# Designing a nanobody against a DRBM domain-containing protein from Terriglobia

Target sequence: MFRALSGFKAQCDDLSLMVVSEFDEWRVIVHGPGVLLQGSRQYGQAKAKDHALLMAKTYLEEVKGKGPQELPEPDWQPTGPEDWLVWKS

Starting nanobody, numbered sequentially along its chain: EVQLQESGGGLVQAGGSLRLSCAASGSIRNFYKLGWYRQAPGKQREVVAVIHKKLFTLYVDSVKGRFTISRDNAKNTVYLQMNSLKPEDTAVYYCNVRFSSNADDQEWGKGTLVTVSS

Computed backbone of the complex, before any changes:
């Protein structure tokens, strides 16, 4: 029996955000052009989403030259099987 | 008021390595964000590497795998290890420490020149 990883994904500017539950931790994956963003382990879904948004905020400030700004909560969507396959590969 | 002083810049051949240091005159243990920026002649200052207090890092792609940012709280020092240097890395390198979410609560160093010859 296959078990899909539990997670959420969203878009923010030209960033792709994903938070994925893996065993007893949450992985935070942020992909963006022109930078390498390396997040850290989180131990909760809400904390993982907050971490992803803070990484996005930092990217906008440092790379896009935008001033400090409040990011609205993005439209988090559950991950699907296609997302699970990309994550595993 | 914390003051920052960079050191470790100089002339190096392509492929070489340098380690930049940024000595703070006070504690940086409670930083919000700290990092290295560079400005090449005739260009705008750009981010090189940043550490956020929530322990994530950002690097510009052009230094991926070659540069490593780090800090030593006991010495109040931020480092940038630069390996496999290229002529396009030639710039004045500045360190910056931000102490709170308030952007006015930050300090800049005076810069250190790195020149990479081909």
């Amino acid at each position: 029996m296959f078990r899909a990883l539990s997670g959420f994904k969203a878009q923010c500017d030209d960033l792709s955000l994903m938070v994925v539950s893996e065993f007893d931790e949450w992985r935070v994956i942020v992909h963006g052009p022109g930078v390498l963003l390396q997040g850290s382990r989180q131990y909760g879904q809400a904390k993982a989403k907050d971490h992803a948004l803070l990484m996005a905020k930092t990217y906008l400030e440092e790379v896009k030259g935008k001033g400090p700004q409040e990011l609205p909560e993005p439209d988090w969507q559950p991950t699907g099987p296609e997302d699970w396959l990309v994550w595993k590969s | 008021e914390v003051q920052l002083q960079e050191s470790g810049g100089g002339l190096v051949q392509a492929g070489g390595s340098l380690r930049l240091s940024c000595a703070a005159s006070g504690s940086i243990r409670n930083f919000y964000k700290l990092g290295w920026y560079r400005q090449a002649p005739g260009k705008q200052r750009e981010v090189v590497a940043v550490i956020h207090k929530k322990l994530f890092t950002l690097y510009v792609d052009s230094v991926k795998g070659r540069f490593t940012i780090s800090r030593d709280n006991a010495k109040n020092t931020v480092y940038l290890q630069m390996n496999s240097l290229k002529p396009e890395d030639t710039a004045v390198y500045y360190c910056n420490v931000r102490f709170s979410s308030n952007a006015d609560d930050q300090e800049w160093g005076k810069g250190t020149l790195v020149t990479v010859s081909s």

All structures and outcomes here are computed predictions; nothing has been measured.

## 1. K53R

Binder K53, in CDR2, has no stable contact with the target. With K53R, the binder ends up with better predicted binding and becomes the current lead. R53 keeps the positive charge and also lacks a steady partner, so the contacts do not explain the gain.

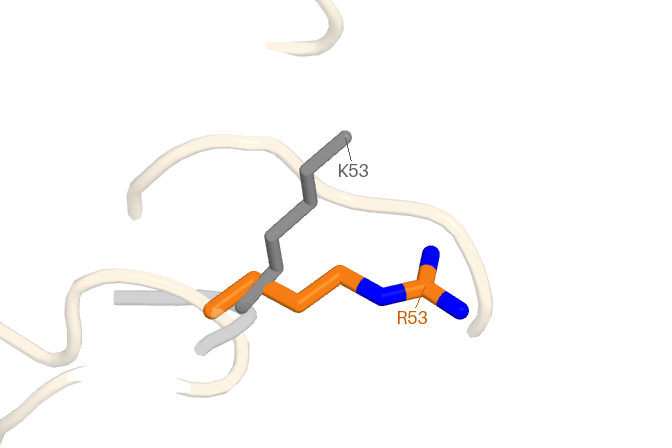
K53R, with the old side chain gray and the new one orange; target residues, blue in close-ups, are too distant to appear. Each close-up shows one of several predicted models, with close polar atoms joined by dashes; the text goes by what most predictions agree on, which may be fewer bonds.

## 2. L55F

Binder L55, in CDR2, rests against L54 and T58 of the target helix, and its backbone hydrogen-bonds to target H51. In simulations, the L55F variant is predicted to bind less favorably than the current lead. F55 loses these contacts and only grazes target Q38, G39 and S40, suggesting that the ring does not fit leucine's space.

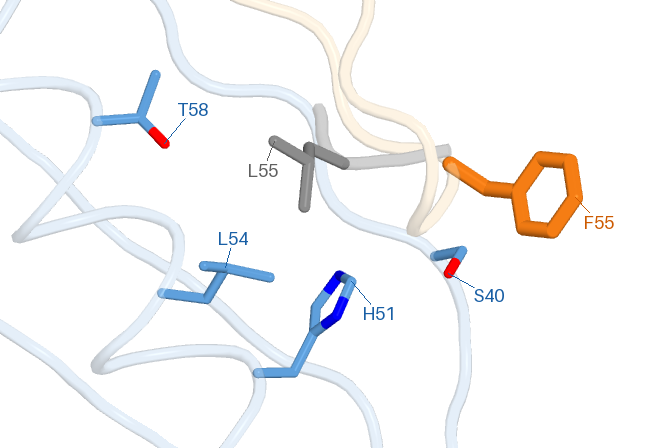
L55F with target S40, H51, L54 and T58.

## 3. K54T + Y59V

In CDR2, binder K54 brushes target S40 and H51, while binder Y59 pairs its backbone with target L36 and leans on target Q38. Compared with the current lead, K54T + Y59V is predicted to reduce affinity sharply. The binder shifts: T54 meets target L54, V59 keeps only the backbone bond, and binder L55 loses its bond to target H51. Either change could be responsible.

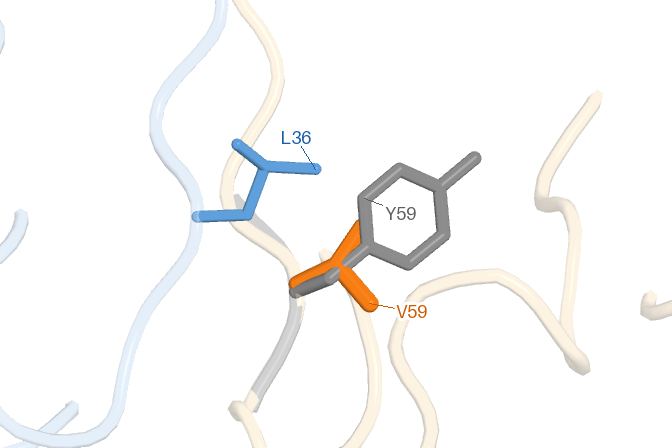
Y59V with target L36, the old binder overlaid on the new pose.

## 4. F56L + Y59R

Binder F56, in CDR2, spans the target's strand and helix at L37, M55 and T58; binder Y59 lies along target L36 and Q38. Where F56L + Y59R is made, predicted affinity falls steeply. No reliable binding arrangement emerges, and the two effects cannot be separated.

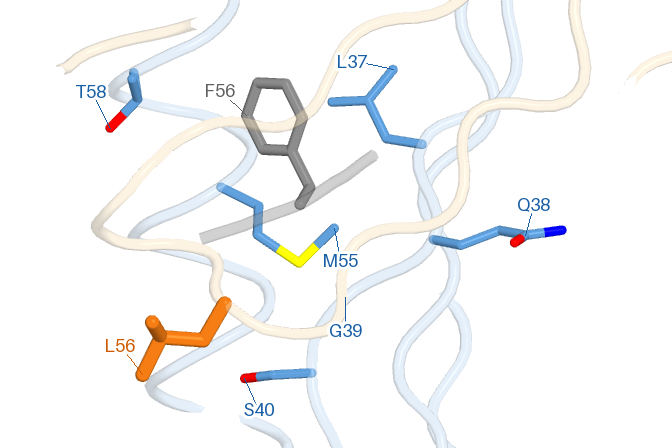
F56L overlaid on the earlier pose, with target L37, Q38, G39, S40, M55 and T58.

## 5. F56E

This variant replaces only the binder ring touching target L37, M55 and T58. The binder ends up with far worse predicted binding. Its placement is uncertain, but burying a carboxylate in this largely nonpolar patch is probably costly.

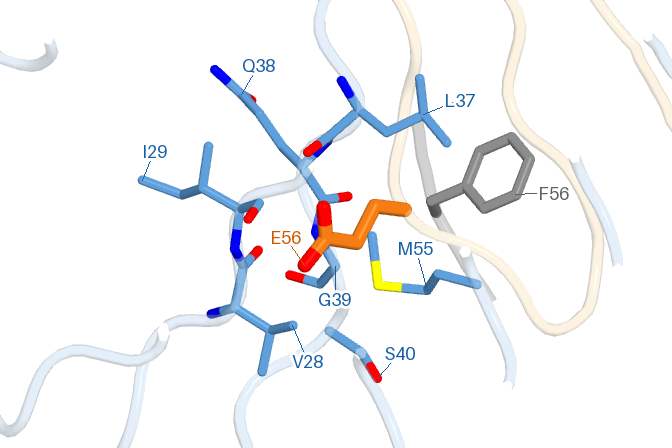
F56E overlaid on the earlier pose, with target V28, I29, L37, Q38, G39, S40 and M55.

## 6. L58F + Y59R

Binder L58, in CDR2, nestles among target V35, L37 and Y59, while the binder's own Y59 contacts target L36 and Q38. In simulations, this variant is predicted to bind much less favorably than the current lead. The complex is too uncertain to show which change does the harm.

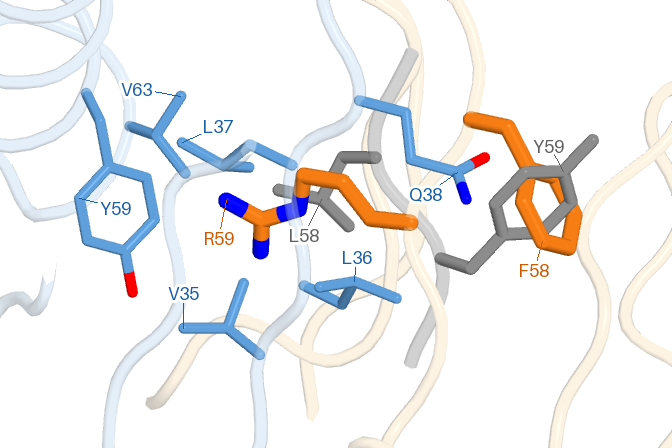
L58F + Y59R with target V35, L36, L37, Q38, Y59 and V63.

## 7. F56H + L58W

Binder F56 and L58 both touch target L37 and cover the nonpolar surface around it. Relative to the current lead, F56H + L58W is predicted to reduce affinity greatly. No dependable pose results; the added polarity at 56, the added bulk at 58, or both may be at fault.

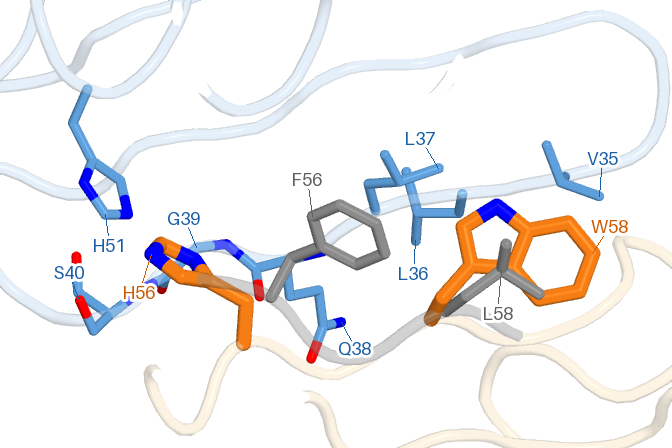
F56H + L58W overlaid on the earlier pose, with target V35 through S40 and H51.

## 8. K54N

Binder K54 makes only glancing contact with target S40 and H51. Where K54N is made, computed affinity drops sharply. The binder can no longer be placed with confidence. Asparagine is shorter and uncharged, but lysine's sparse contacts do not explain so large a loss.

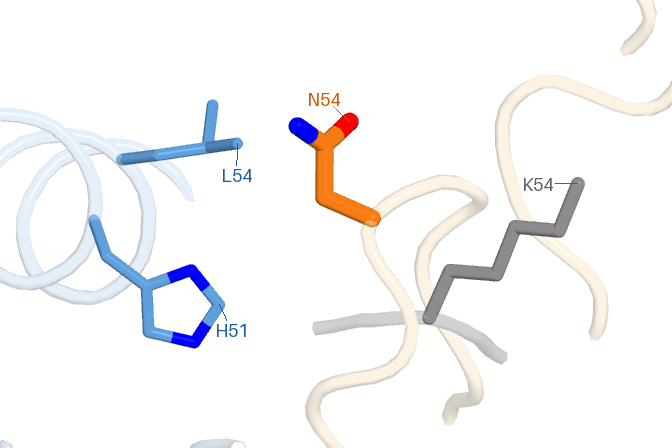
K54N with target H51 and L54.

## 9. F56V + Y59R

Binder F56 sits on target L37, M55 and T58, and binder Y59 on target L36 and Q38. With F56V + Y59R, the binder ends up with far worse predicted binding. There is no trustworthy pose. Valine may be too short to bridge strand and helix, though R59 could also contribute.

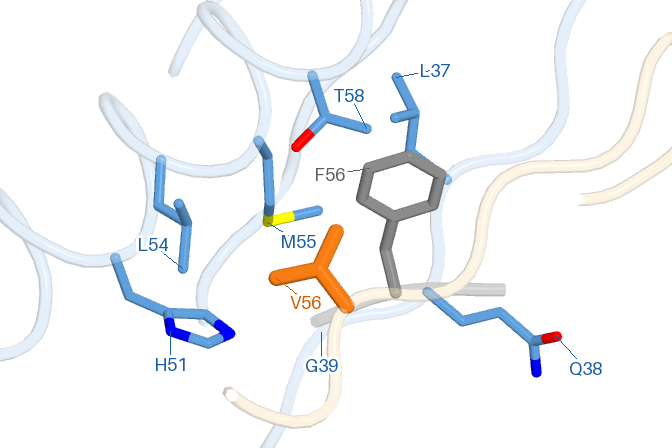
F56V with target L37, Q38, G39, H51, L54, M55 and T58.

## 10. K33F + S101R

In the current lead, neither K33 in CDR1 nor S101 in CDR3 touches the target steadily. In simulations, the K33F + S101R variant is predicted to bind more favorably, and both changes are carried forward.

F33 lies against E62 and V63 of the target helix. R101 rests on target E62 and forms a salt bridge with it. Binder R98 also gains a salt bridge to that glutamate, while binder Y32 loses its hydrogen bond there. From this variant alone, either nonpolar contact or charge pairing could explain the gain.

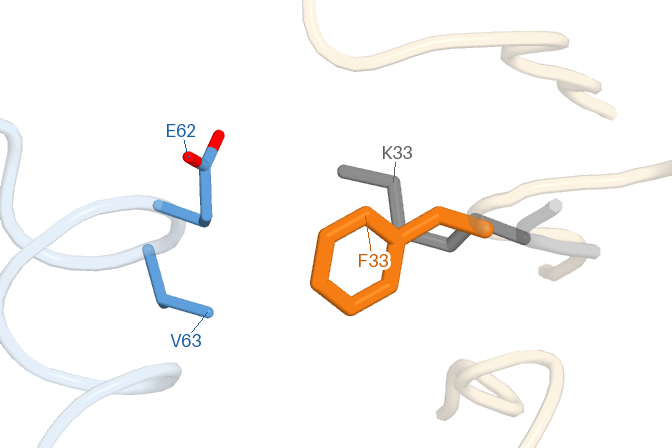
K33F with target E62 and V63.

## 11. L55G + N102S

Binder L55 now touches target H51, L54 and T58, and its backbone bonds to target S40 and H51; binder N102, in CDR3, has no steady partner. Against the current lead, L55G + N102S is predicted to weaken affinity greatly. G55 merely skims target S40, S102 stays unengaged, and binder K54 gains contact with target L54. The missing leucine is the likelier cause, though this pair cannot establish that.

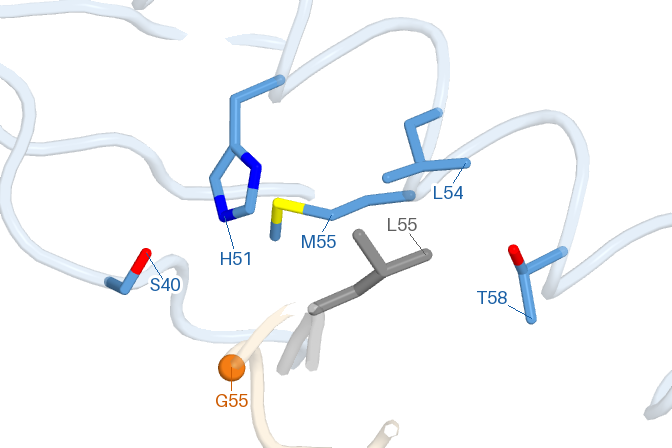
L55G with target S40, H51, L54, M55 and T58.

## 12. R101S

This change restores serine in place of the binder arginine that pairs with target E62. Where R101S is made, predicted affinity is roughly preserved, and the current lead keeps R101. S101 hardly reaches E62, so this salt bridge appears dispensable, pointing to K33F as the main source of the gain in variant 10.

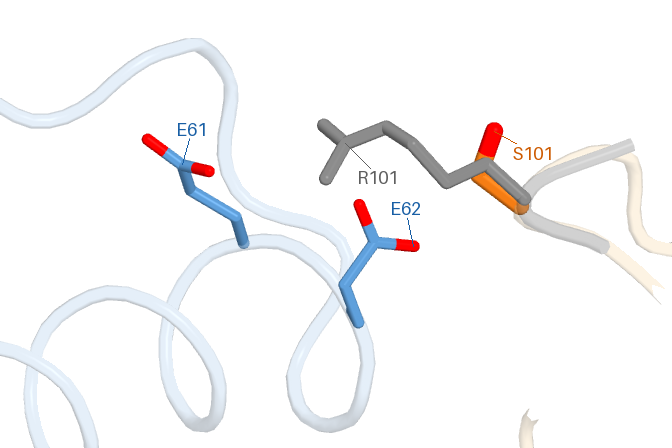
R101S with target E61 and E62.

## 13. L58F

Binder L58 sits among target V35, L37 and Y59. With L58F alone, the binder ends up with far worse predicted binding. F58 keeps those partners and adds target V63, so lost contacts are not the explanation. The rigid ring may crowd the site.

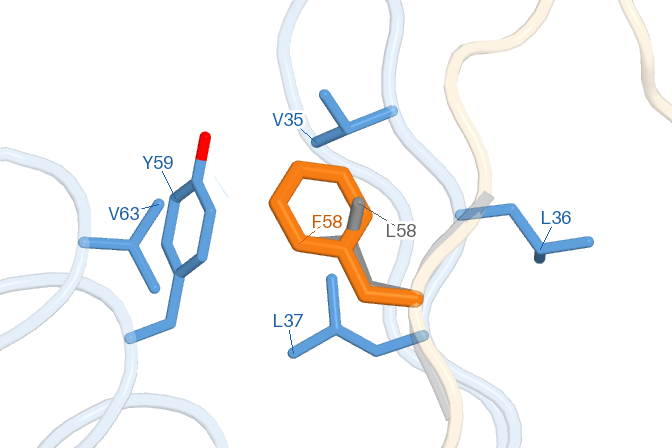
L58F with target V35, L36, L37, Y59 and V63.

## 14. F33H

Binder F33 covers target E62 and V63. In simulations, the F33H variant is predicted to bind less favorably than the current lead. H33 holds no stable contact, and at target E62 the salt bridge from binder R98 gives way to a hydrogen bond from binder Y32. Histidine, like the original lysine, is probably too polar to settle here.

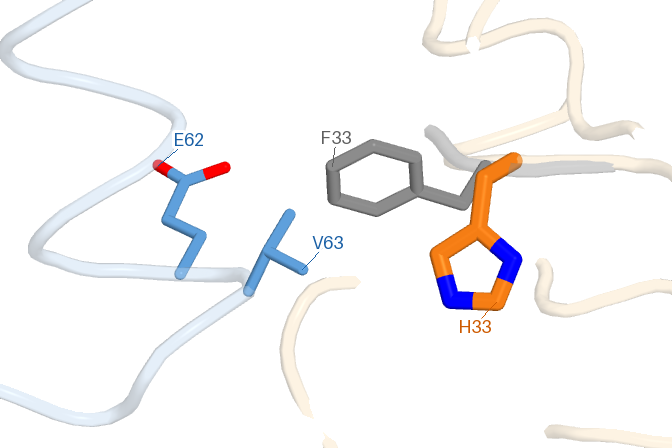
F33H with target E62 and V63.

## 15. L55G

This variant removes just the binder side chain lying on target H51, L54 and T58. Compared with the current lead, L55G is predicted to reduce affinity sharply. G55 retains only a backbone bond to target S40, and new contacts from binder K54 to target L54 and binder T57 to target Q38 do not compensate. Glycine likely leaves the helix poorly covered and loosens the loop, which would be enough to account for variant 11.

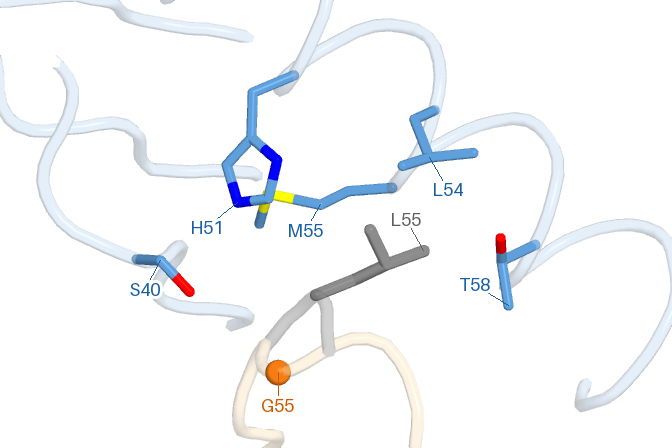
L55G beside target S40, H51, L54, M55 and T58.

## 16. L58I

Binder L58, touching target V35, L37 and Y59, is exchanged for its isomer. Where L58I is made, modelled affinity stays about the same, and the current lead keeps leucine. I58 trades target Y59 for V63; at target E62, binder Y32 gains a hydrogen bond and binder R98 loses its salt bridge. The site seems to tolerate different branching at equal volume.

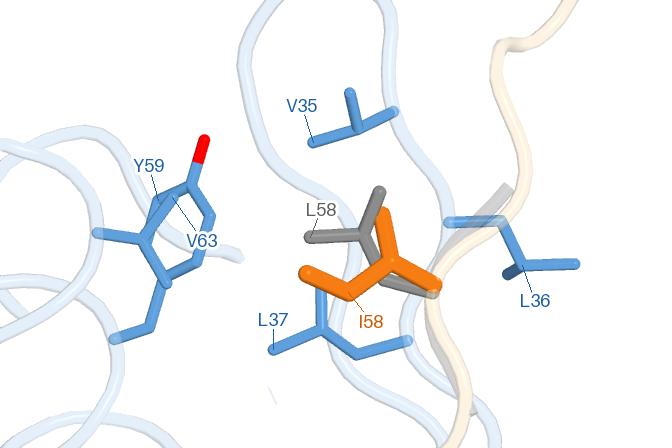
L58I with target V35, L36, L37, Y59 and V63.

## 17. L58W

Tryptophan now replaces the binder leucine among target V35, L37 and Y59. The binder ends up with far worse predicted binding. Like F58, W58 keeps those neighbors and reaches target V63. Since the tolerated I58 also reaches V63, aromatic bulk is the likelier problem.

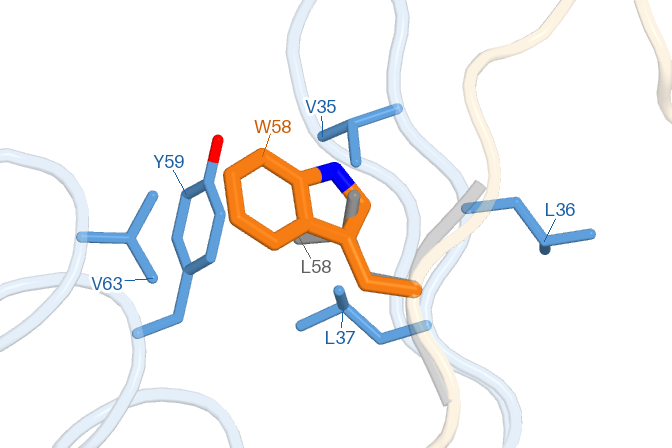
L58W with target V35, L36, L37, Y59 and V63.

## What this target wants from a binder

The best design is variant 10, carrying K33F + K53R + S101R, and it is predicted to bind far better than the starting nanobody.

Final sequence: EVQLQESGGGLVQAGGSLRLSCAASGSIRNFYFLGWYRQAPGKQREVVAVIHRKLFTLYVDSVKGRFTISRDNAKNTVYLQMNSLKPEDTAVYYCNVRFSRNADDQEWGKGTLVTVSS

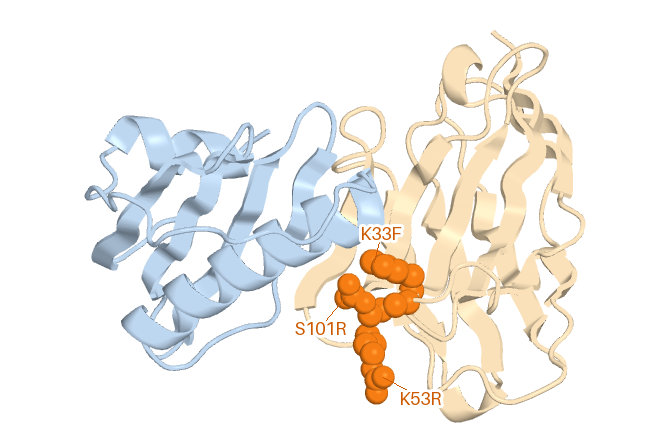
The final complex, with the target pale blue, the binder pale orange and side chains that differ from the start as orange spheres.

CDR2 and the framework just beyond it carry most of the modelled interface. Binder L55, T57, Y59 and D61 pair backbone to backbone with target S40, Q38, L36 and G34, respectively. Along this stretch, the predictions favor nonpolar side chains of particular sizes: leucine at 55 against the helix, phenylalanine at 56 between helix and strand, and leucine or isoleucine at 58.

They also favor phenylalanine at binder position 33, beside target E62 and V63, and, for unclear reasons, arginine at 53 and lysine at 54. Binder R98 and R101 pair with target E62, although serine serves about as well at 101.

In the binder, the predictions argue against glycine or phenylalanine at 55, glutamate at 56, aromatic rings at 58, asparagine at 54 and histidine at 33. Keeping binder Y59 is the cautious choice, since every variant replacing it fares badly, though always alongside another change.